The target is a DUF5615 domain-containing protein from Halobacteriales.

Target sequence: MKLLCDEHVPPAVANALRGEGIDAASLSEELGSGTKDTDLLDYAAKREYIILTNDTDFVGETGHAGILYYDDQQVSPRELAGAIRNVDDRLPDEELVDRTLFVPDGWV

Starting binder, a nanobody numbered sequentially along its chain: QVQLQESGGGLVQPGGSLRLSCAASGSTFGILYVGWYRQPPGKQREWVATILSDGTTIYADSVKGRFAISRDNAKNTVYLQMNDLKPEDTAVYYCNADDGSAESWGQGTQVTVSS

All structures and binding effects here are computed predictions, not measurements.

## Variant 1: positions 58 and 100

Were the binder to carry isoleucine 58 to histidine and glycine 100 to phenylalanine, how would it fare against its parent, the starting design?

Prediction: Likely on par. In CDR2, Ile58 packs against the target's Tyr69 and Phe102. Histidine keeps Phe102, gives up Tyr69 and hydrogen-bonds to the target's Asp71 and Asp105. In CDR3, Phe100 adds packing against the target's Leu101 and Trp107. However, the binder's Leu32 loses its contacts and its Ser53 loses a backbone hydrogen bond, so gains and losses may cancel. The parent stays.

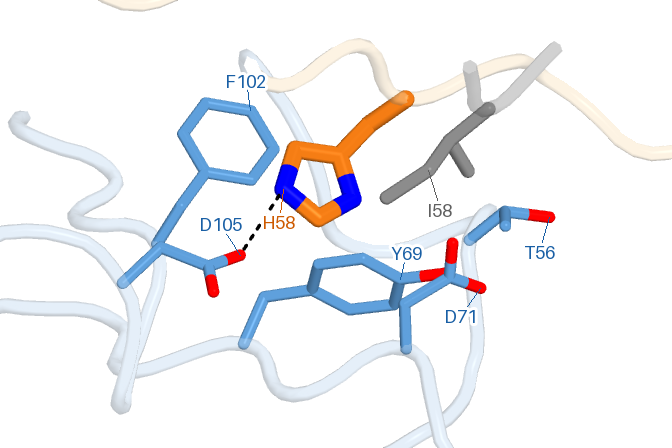
Isoleucine 58 to histidine, with the old side chain gray, the new one orange, and the target's Tyr69, Asp71, Phe102 and Asp105 among the residues in blue. Dashes in these pictures mark polar contacts in a single prediction; the description keeps to bonds found in a majority of the models.

## Variant 2: positions 56 and 59

Does the binder bind the target better with threonine 56 to valine and tyrosine 59 to aspartate?

Prediction: No, far worse. Both CDR2 residues only graze the target in the parent, yet the variant has no reliable docked position. Such light contacts do not explain the loss, and neither mutation can be singled out. Both are dropped.

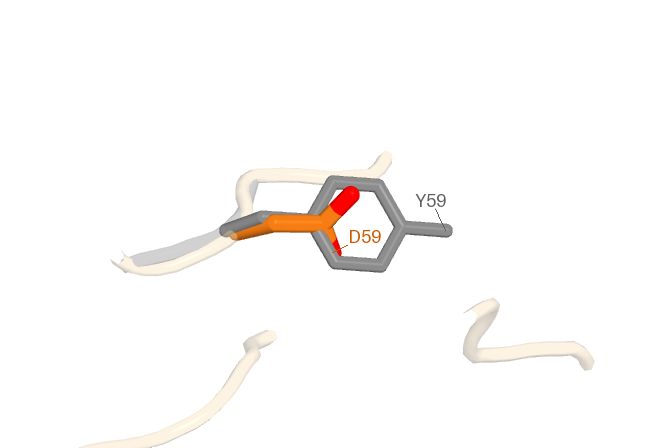
Tyrosine 59 to aspartate, laid onto the parent's pose, with no target residue close enough to draw.

## Variant 3: positions 52 and 58

What do leucine 52 to proline and isoleucine 58 to phenylalanine do to the strength of the complex?

Prediction: They weaken it greatly, leaving its arrangement uncertain. In the parent, both CDR2 side chains rest against Phe102, on a target strand. Proline could distort the binder's backbone and phenylalanine could crowd the site, but their effects cannot be separated. Neither is kept.

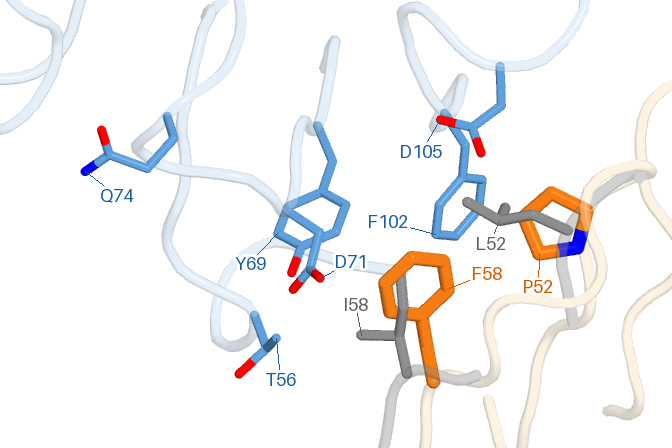
Leucine 52 to proline and isoleucine 58 to phenylalanine, near the target's Tyr69, Phe102 and Asp105.

## Variant 4: position 52

If leucine 52 to glutamine were the only difference from the parent, would binding remain the same?

Prediction: No, it would fall sharply. Leu52 lies against the target's Phe102 and Asp105, and with glutamine the model cannot place the binder with confidence. A polar amide is probably a poor substitute for a compact hydrocarbon beside that aromatic ring. Leucine stays.

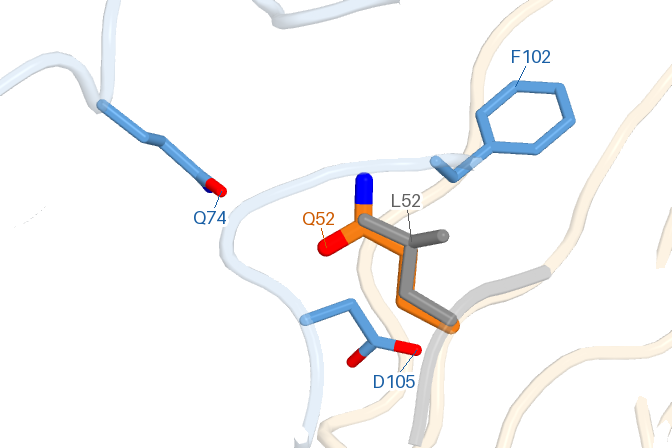
Leucine 52 to glutamine, laid onto the parent's pose beside the target's Gln74, Phe102 and Asp105.

## Variant 5: position 102

How would a binder carrying alanine 102 to tryptophan compare with the parent?

Prediction: Likely about level. This CDR3 residue merely brushes the target's Arg99, whether it is alanine or tryptophan. The binder's neighboring Ser101 gains a hydrogen bond to the target's Arg90, but the large ring itself finds little to rest on. The mutation is not carried forward.

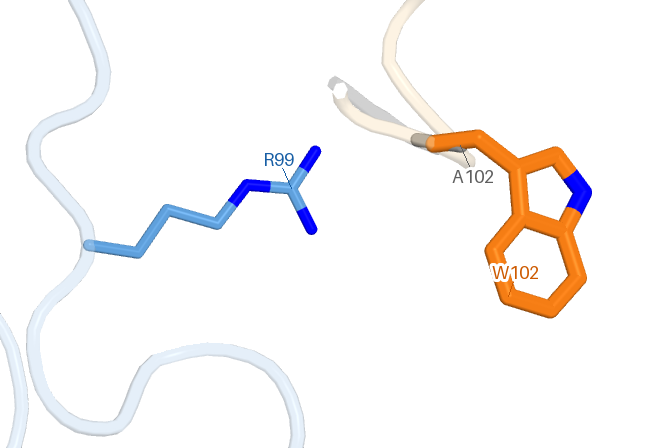
Alanine 102 to tryptophan, near the target's Arg99.

## Variant 6: position 32

Does leucine 32 to arginine make the binder hold the target more tightly?

Prediction: No, about the same. Leu32, in CDR1, packs against Gly106 and Trp107 in a target loop. Arginine preserves that packing and adds a hydrogen bond to the Gly106 backbone. It also brings a positive charge near the target's Arg90, which may offset any benefit. The parent is unchanged.

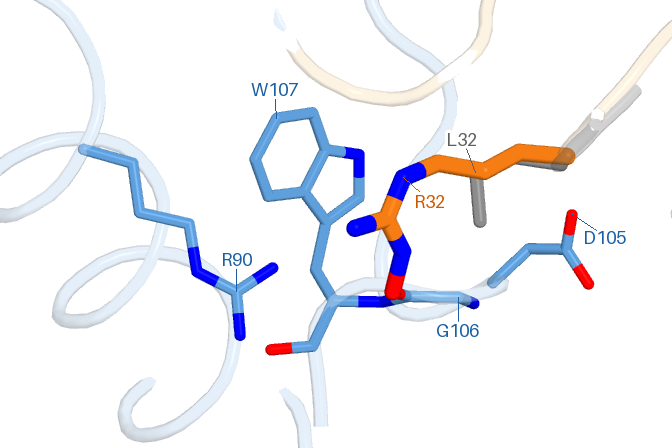
Leucine 32 to arginine, beside the target's Arg90, Gly106 and Trp107.

## Variant 7: positions 54 and 103

What effect do aspartate 54 to tyrosine and glutamate 103 to aspartate have on the strength of the complex?

Prediction: Nothing notable. In CDR2, Asp54 hardly reaches the target's Asp105, whereas tyrosine packs against it. In CDR3, the shorter Asp103 gives up most of the contact that glutamate makes with the target's Arg99. One change may balance the other, or both may matter little. Neither is kept.

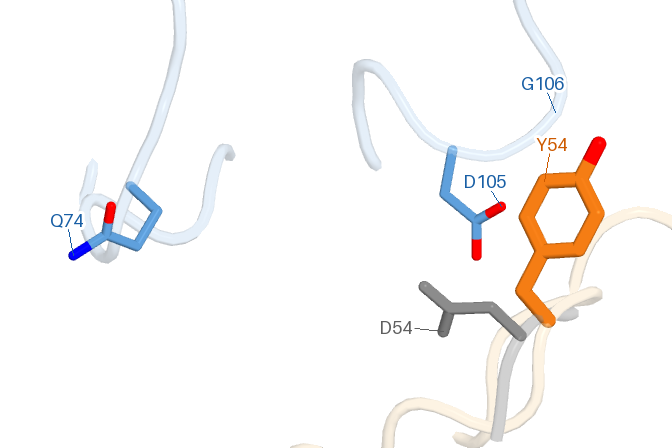
Aspartate 54 to tyrosine, near the target's Gln74, Asp105 and Gly106.

## Variant 8: positions 52 and 100

With leucine 52 to phenylalanine and glycine 100 to serine as the only differences, would binding stay the same?

Prediction: No, it would drop steeply, and no dependable binding geometry emerges. Phenylalanine is hydrophobic but may be too bulky for leucine's place against the target's Phe102 and Asp105. The binder's Gly100 has only faint contacts, although replacing a glycine can alter a loop, so the cause remains open. Both mutations are discarded.

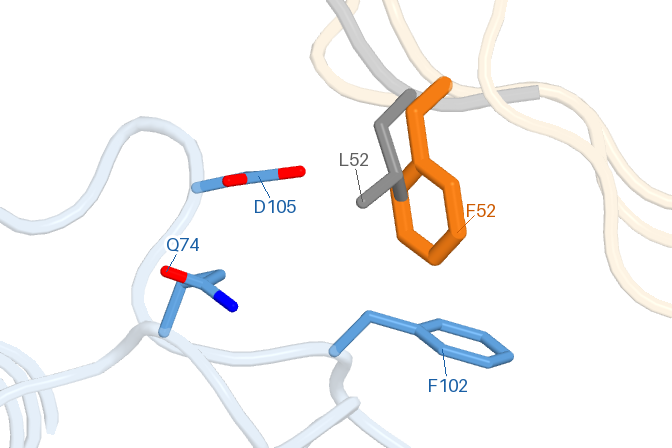
Leucine 52 to phenylalanine, beside the target's Gln74, Phe102 and Asp105.

## Variant 9: position 53

Were the binder to carry serine 53 to glutamine, how would it fare against the parent?

Prediction: Likely far worse, with no trustworthy placement on the target. In the parent, this CDR2 serine hydrogen-bonds to the target's Asp105 through both backbone and side chain. Glutamine can also form hydrogen bonds, but is probably too long for such a close approach. Serine stays.

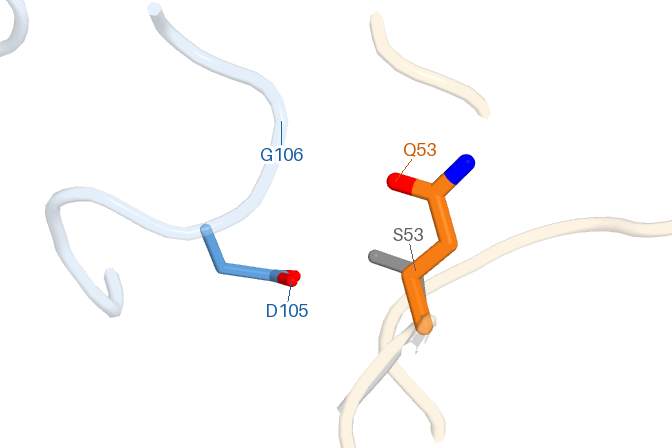
Serine 53 to glutamine, laid onto the parent's pose near the target's Asp105 and Gly106.

## Variant 10: position 32

Does the binder bind better with leucine 32 to glutamine?

Prediction: No, much the same. Glutamine retains leucine's packing against the target's Gly106 and Trp107 and hydrogen-bonds to both. Unlike arginine, it brings no charge, yet it still yields no gain. Hydrogen bonds here may simply replace those made with water. The parent keeps leucine.

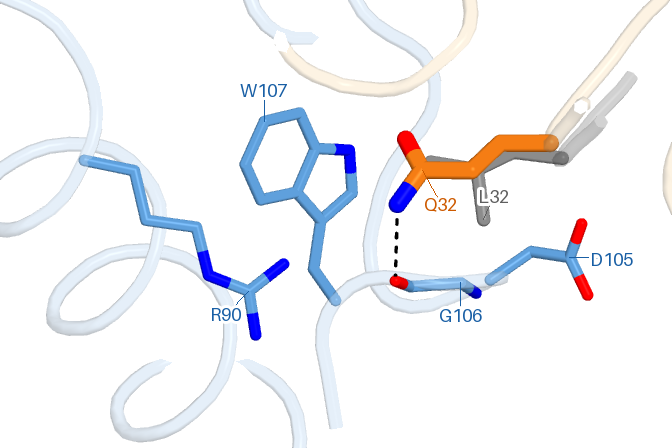
Leucine 32 to glutamine, beside the target's Gly106 and Trp107.

## Variant 11: position 52

What does leucine 52 to asparagine do to the strength of the complex?

Prediction: It weakens it, and the binder's position becomes uncertain. Asparagine resembles leucine in branching but is polar. Together with the glutamine result, this suggests that the spot beside the target's Phe102 needs a nonpolar surface as well as a suitable shape. The mutation is dropped.

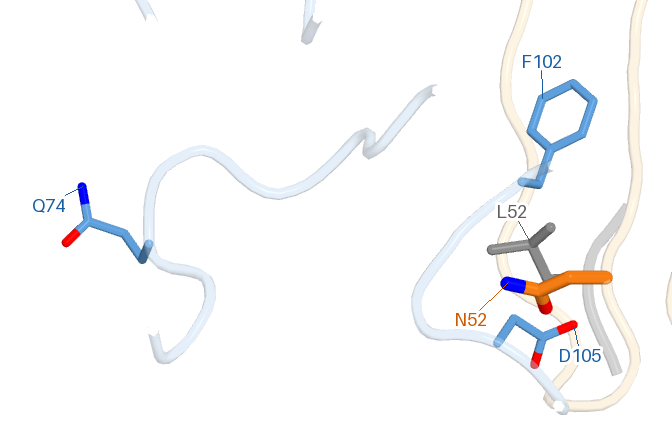
Leucine 52 to asparagine, near the target's Gln74, Phe102 and Asp105.

## Variant 12: position 58

If isoleucine 58 to aspartate were the only change, would binding remain the same?

Prediction: No, it would decrease greatly, with no convincing docked arrangement. Aspartate would put a negative charge where isoleucine meets the target's Tyr69 and Phe102, not far from the target's Asp71. Histidine was tolerated here in variant 1, so charge or lost packing is a likelier cause than polarity alone. Isoleucine stays.

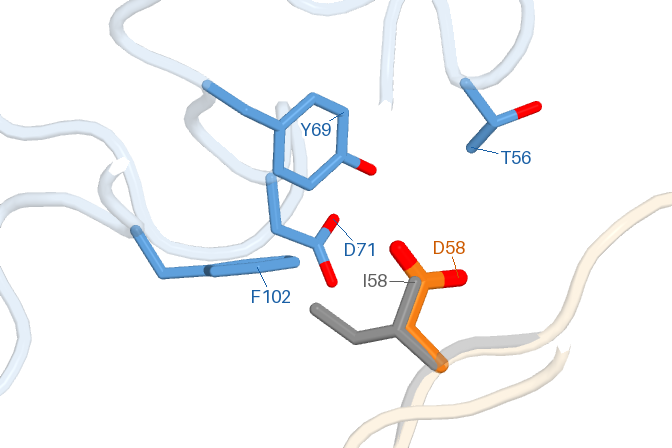
Isoleucine 58 to aspartate, laid onto the parent's pose near the target's Tyr69, Asp71 and Phe102.

## Variant 13: position 56

How would a binder with threonine 56 to lysine fare relative to the parent?

Prediction: Likely better. Thr56, in CDR2, skims the target's Asp71 and Gln74, and lysine only brushes the target's Asp72. Direct contacts therefore do not account for the gain, though a positive charge plausibly suits this acidic stretch even at a distance. This variant becomes the parent.

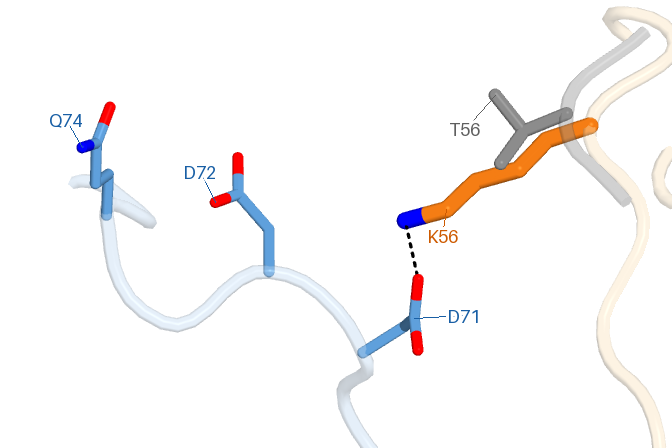
Threonine 56 to lysine, near the target's Asp71, Asp72 and Gln74.

## Variant 14: position 54

Does the binder bind the target better with aspartate 54 to serine?

Prediction: Yes, better. In the new parent, Asp54 sits close to the target's Asp105, pairing like charges. Serine replaces that repulsion with a hydrogen bond, although the binder's Tyr33 loses one to the backbone of the target's Phe102. Tyrosine also removed the charge in variant 7, without a gain but alongside another mutation, so serine's small size and hydrogen bond may matter too. Ser54 joins Lys56 in the parent.

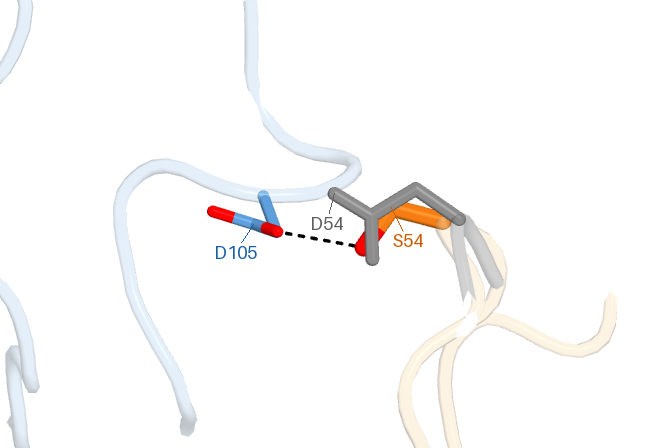
Aspartate 54 to serine, beside the target's Asp105.

## Variant 15: positions 33 and 103

What do tyrosine 33 to proline and glutamate 103 to aspartate do to the strength of the complex?

Prediction: They weaken it greatly. Tyr33, in CDR1, packs against the target's Leu101 and Phe102, whereas proline meets Phe102 and Asp105. The binder shifts, pulling its Leu32 off the target's Gly106 and Trp107 and its framework Trp47 off the target's Thr56. New contacts, including a salt bridge from Asp103 to the target's Arg99, do not appear to compensate. Proline is the likelier cause, since Asp103 was tolerated in variant 7, but it is not tested alone. Neither mutation is kept.

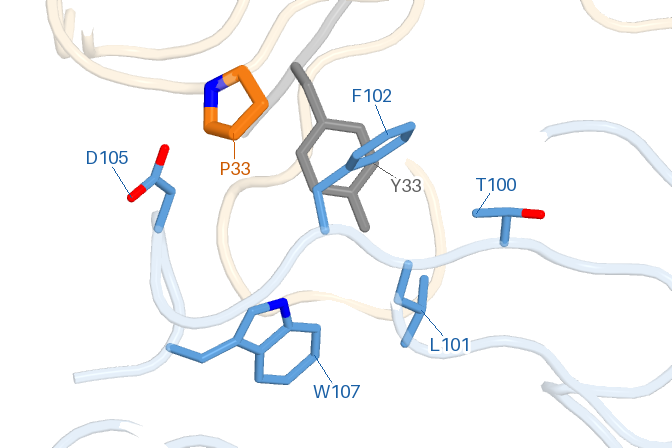
Tyrosine 33 to proline, near the target's Leu101, Phe102, Asp105 and Trp107.

## Variant 16: positions 33 and 103

If tyrosine 33 to phenylalanine and glutamate 103 to glutamine were the only differences, would binding remain the same?

Prediction: No, it would increase. Phe33 still packs against the target's Leu101 and Phe102, and Gln103 still lies against the target's Arg99. These unchanged contacts do not explain the gain. Shedding a hydroxyl may suit the hydrophobic strand residues, and shedding a negative charge may suit a generally acidic target, but neither mutation can take the credit alone. Both enter the parent.

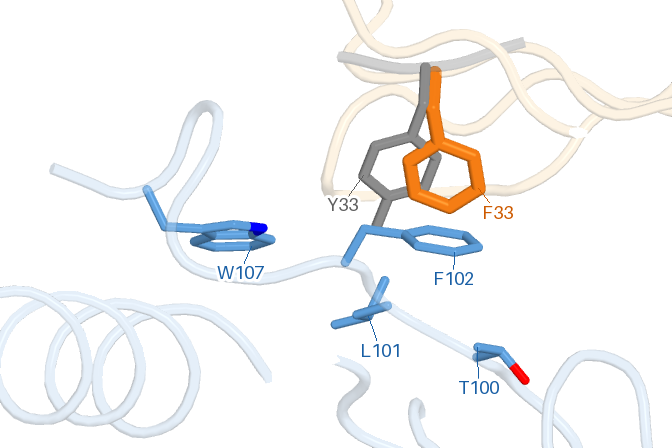
Tyrosine 33 to phenylalanine, beside the target's Thr100, Leu101, Phe102 and Trp107.

## Variant 17: positions 33 and 34

Were the binder to carry phenylalanine 33 to tyrosine and valine 34 to methionine, how would it fare against the parent?

Prediction: Likely worse. Tyrosine meets the same target residues as phenylalanine, Leu101 and Phe102, and neither residue at CDR1 position 34 touches the target consistently. The result fits a preference for phenylalanine, but methionine could instead disturb the binder internally. The parent stays.

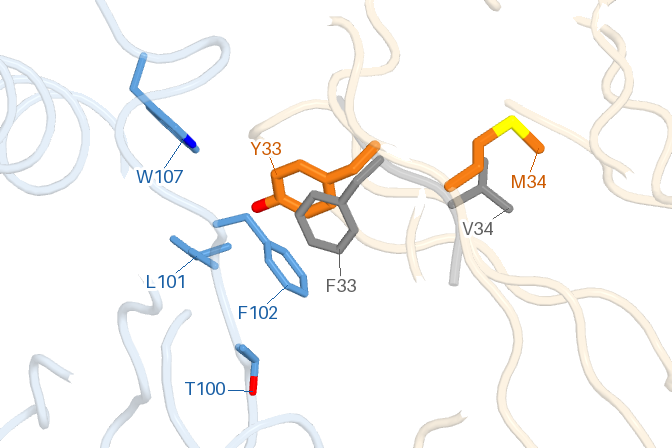
Phenylalanine 33 to tyrosine and valine 34 to methionine, near the target's Leu101, Phe102 and Trp107.

## The resulting design

Variant 16 is the best overall, carrying Phe33, Ser54, Lys56 and Gln103. It is predicted to bind far better than the starting design, and its interface is modelled with confidence.

Final sequence: QVQLQESGGGLVQPGGSLRLSCAASGSTFGILFVGWYRQPPGKQREWVATILSSGKTIYADSVKGRFAISRDNAKNTVYLQMNDLKPEDTAVYYCNADDGSAQSWGQGTQVTVSS

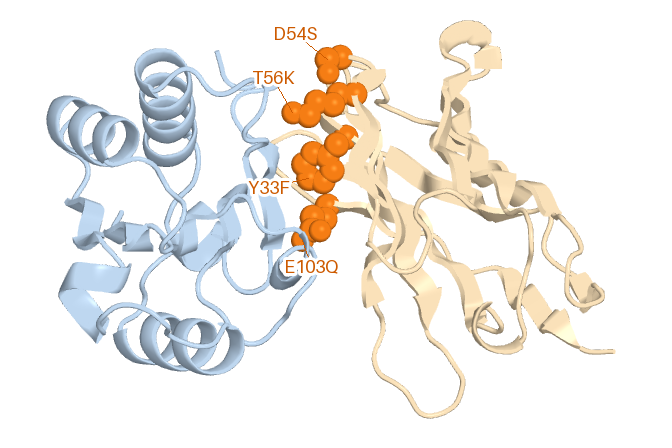
The whole final complex, with the target pale blue, the binder pale orange and the side chains that differ from the start as orange spheres.

## What this target wants

The predictions favor hydrophobic packing around the target's Phe102, supplied by the binder's Phe33, Thr50, Leu52 and Ile58. Position 52 prefers leucine to every alternative tried, position 58 suits isoleucine and may accept histidine, and position 33 appears to need an aromatic ring.

Beside the target's acidic residues, the predictions favor small hydroxyl side chains at binder positions 53 and 54, near Asp105, and lysine at 56, which in the final model forms a salt bridge with Asp71. The target's Arg99 is met by the binder's Asp98, Ser101 and Gln103. The binder's Trp47 covers the target's Thr56 and Val59, while position 32 accepts leucine, arginine or glutamine against the target's Gly106 and Trp107.

The predictions argue against polar amides at binder position 52, a long side chain at 53, negative charge at 54 or 58, and probably proline at 33 or 52. Extra bulk at binder position 102 and extra hydrogen bonds at 32 bring no predicted benefit.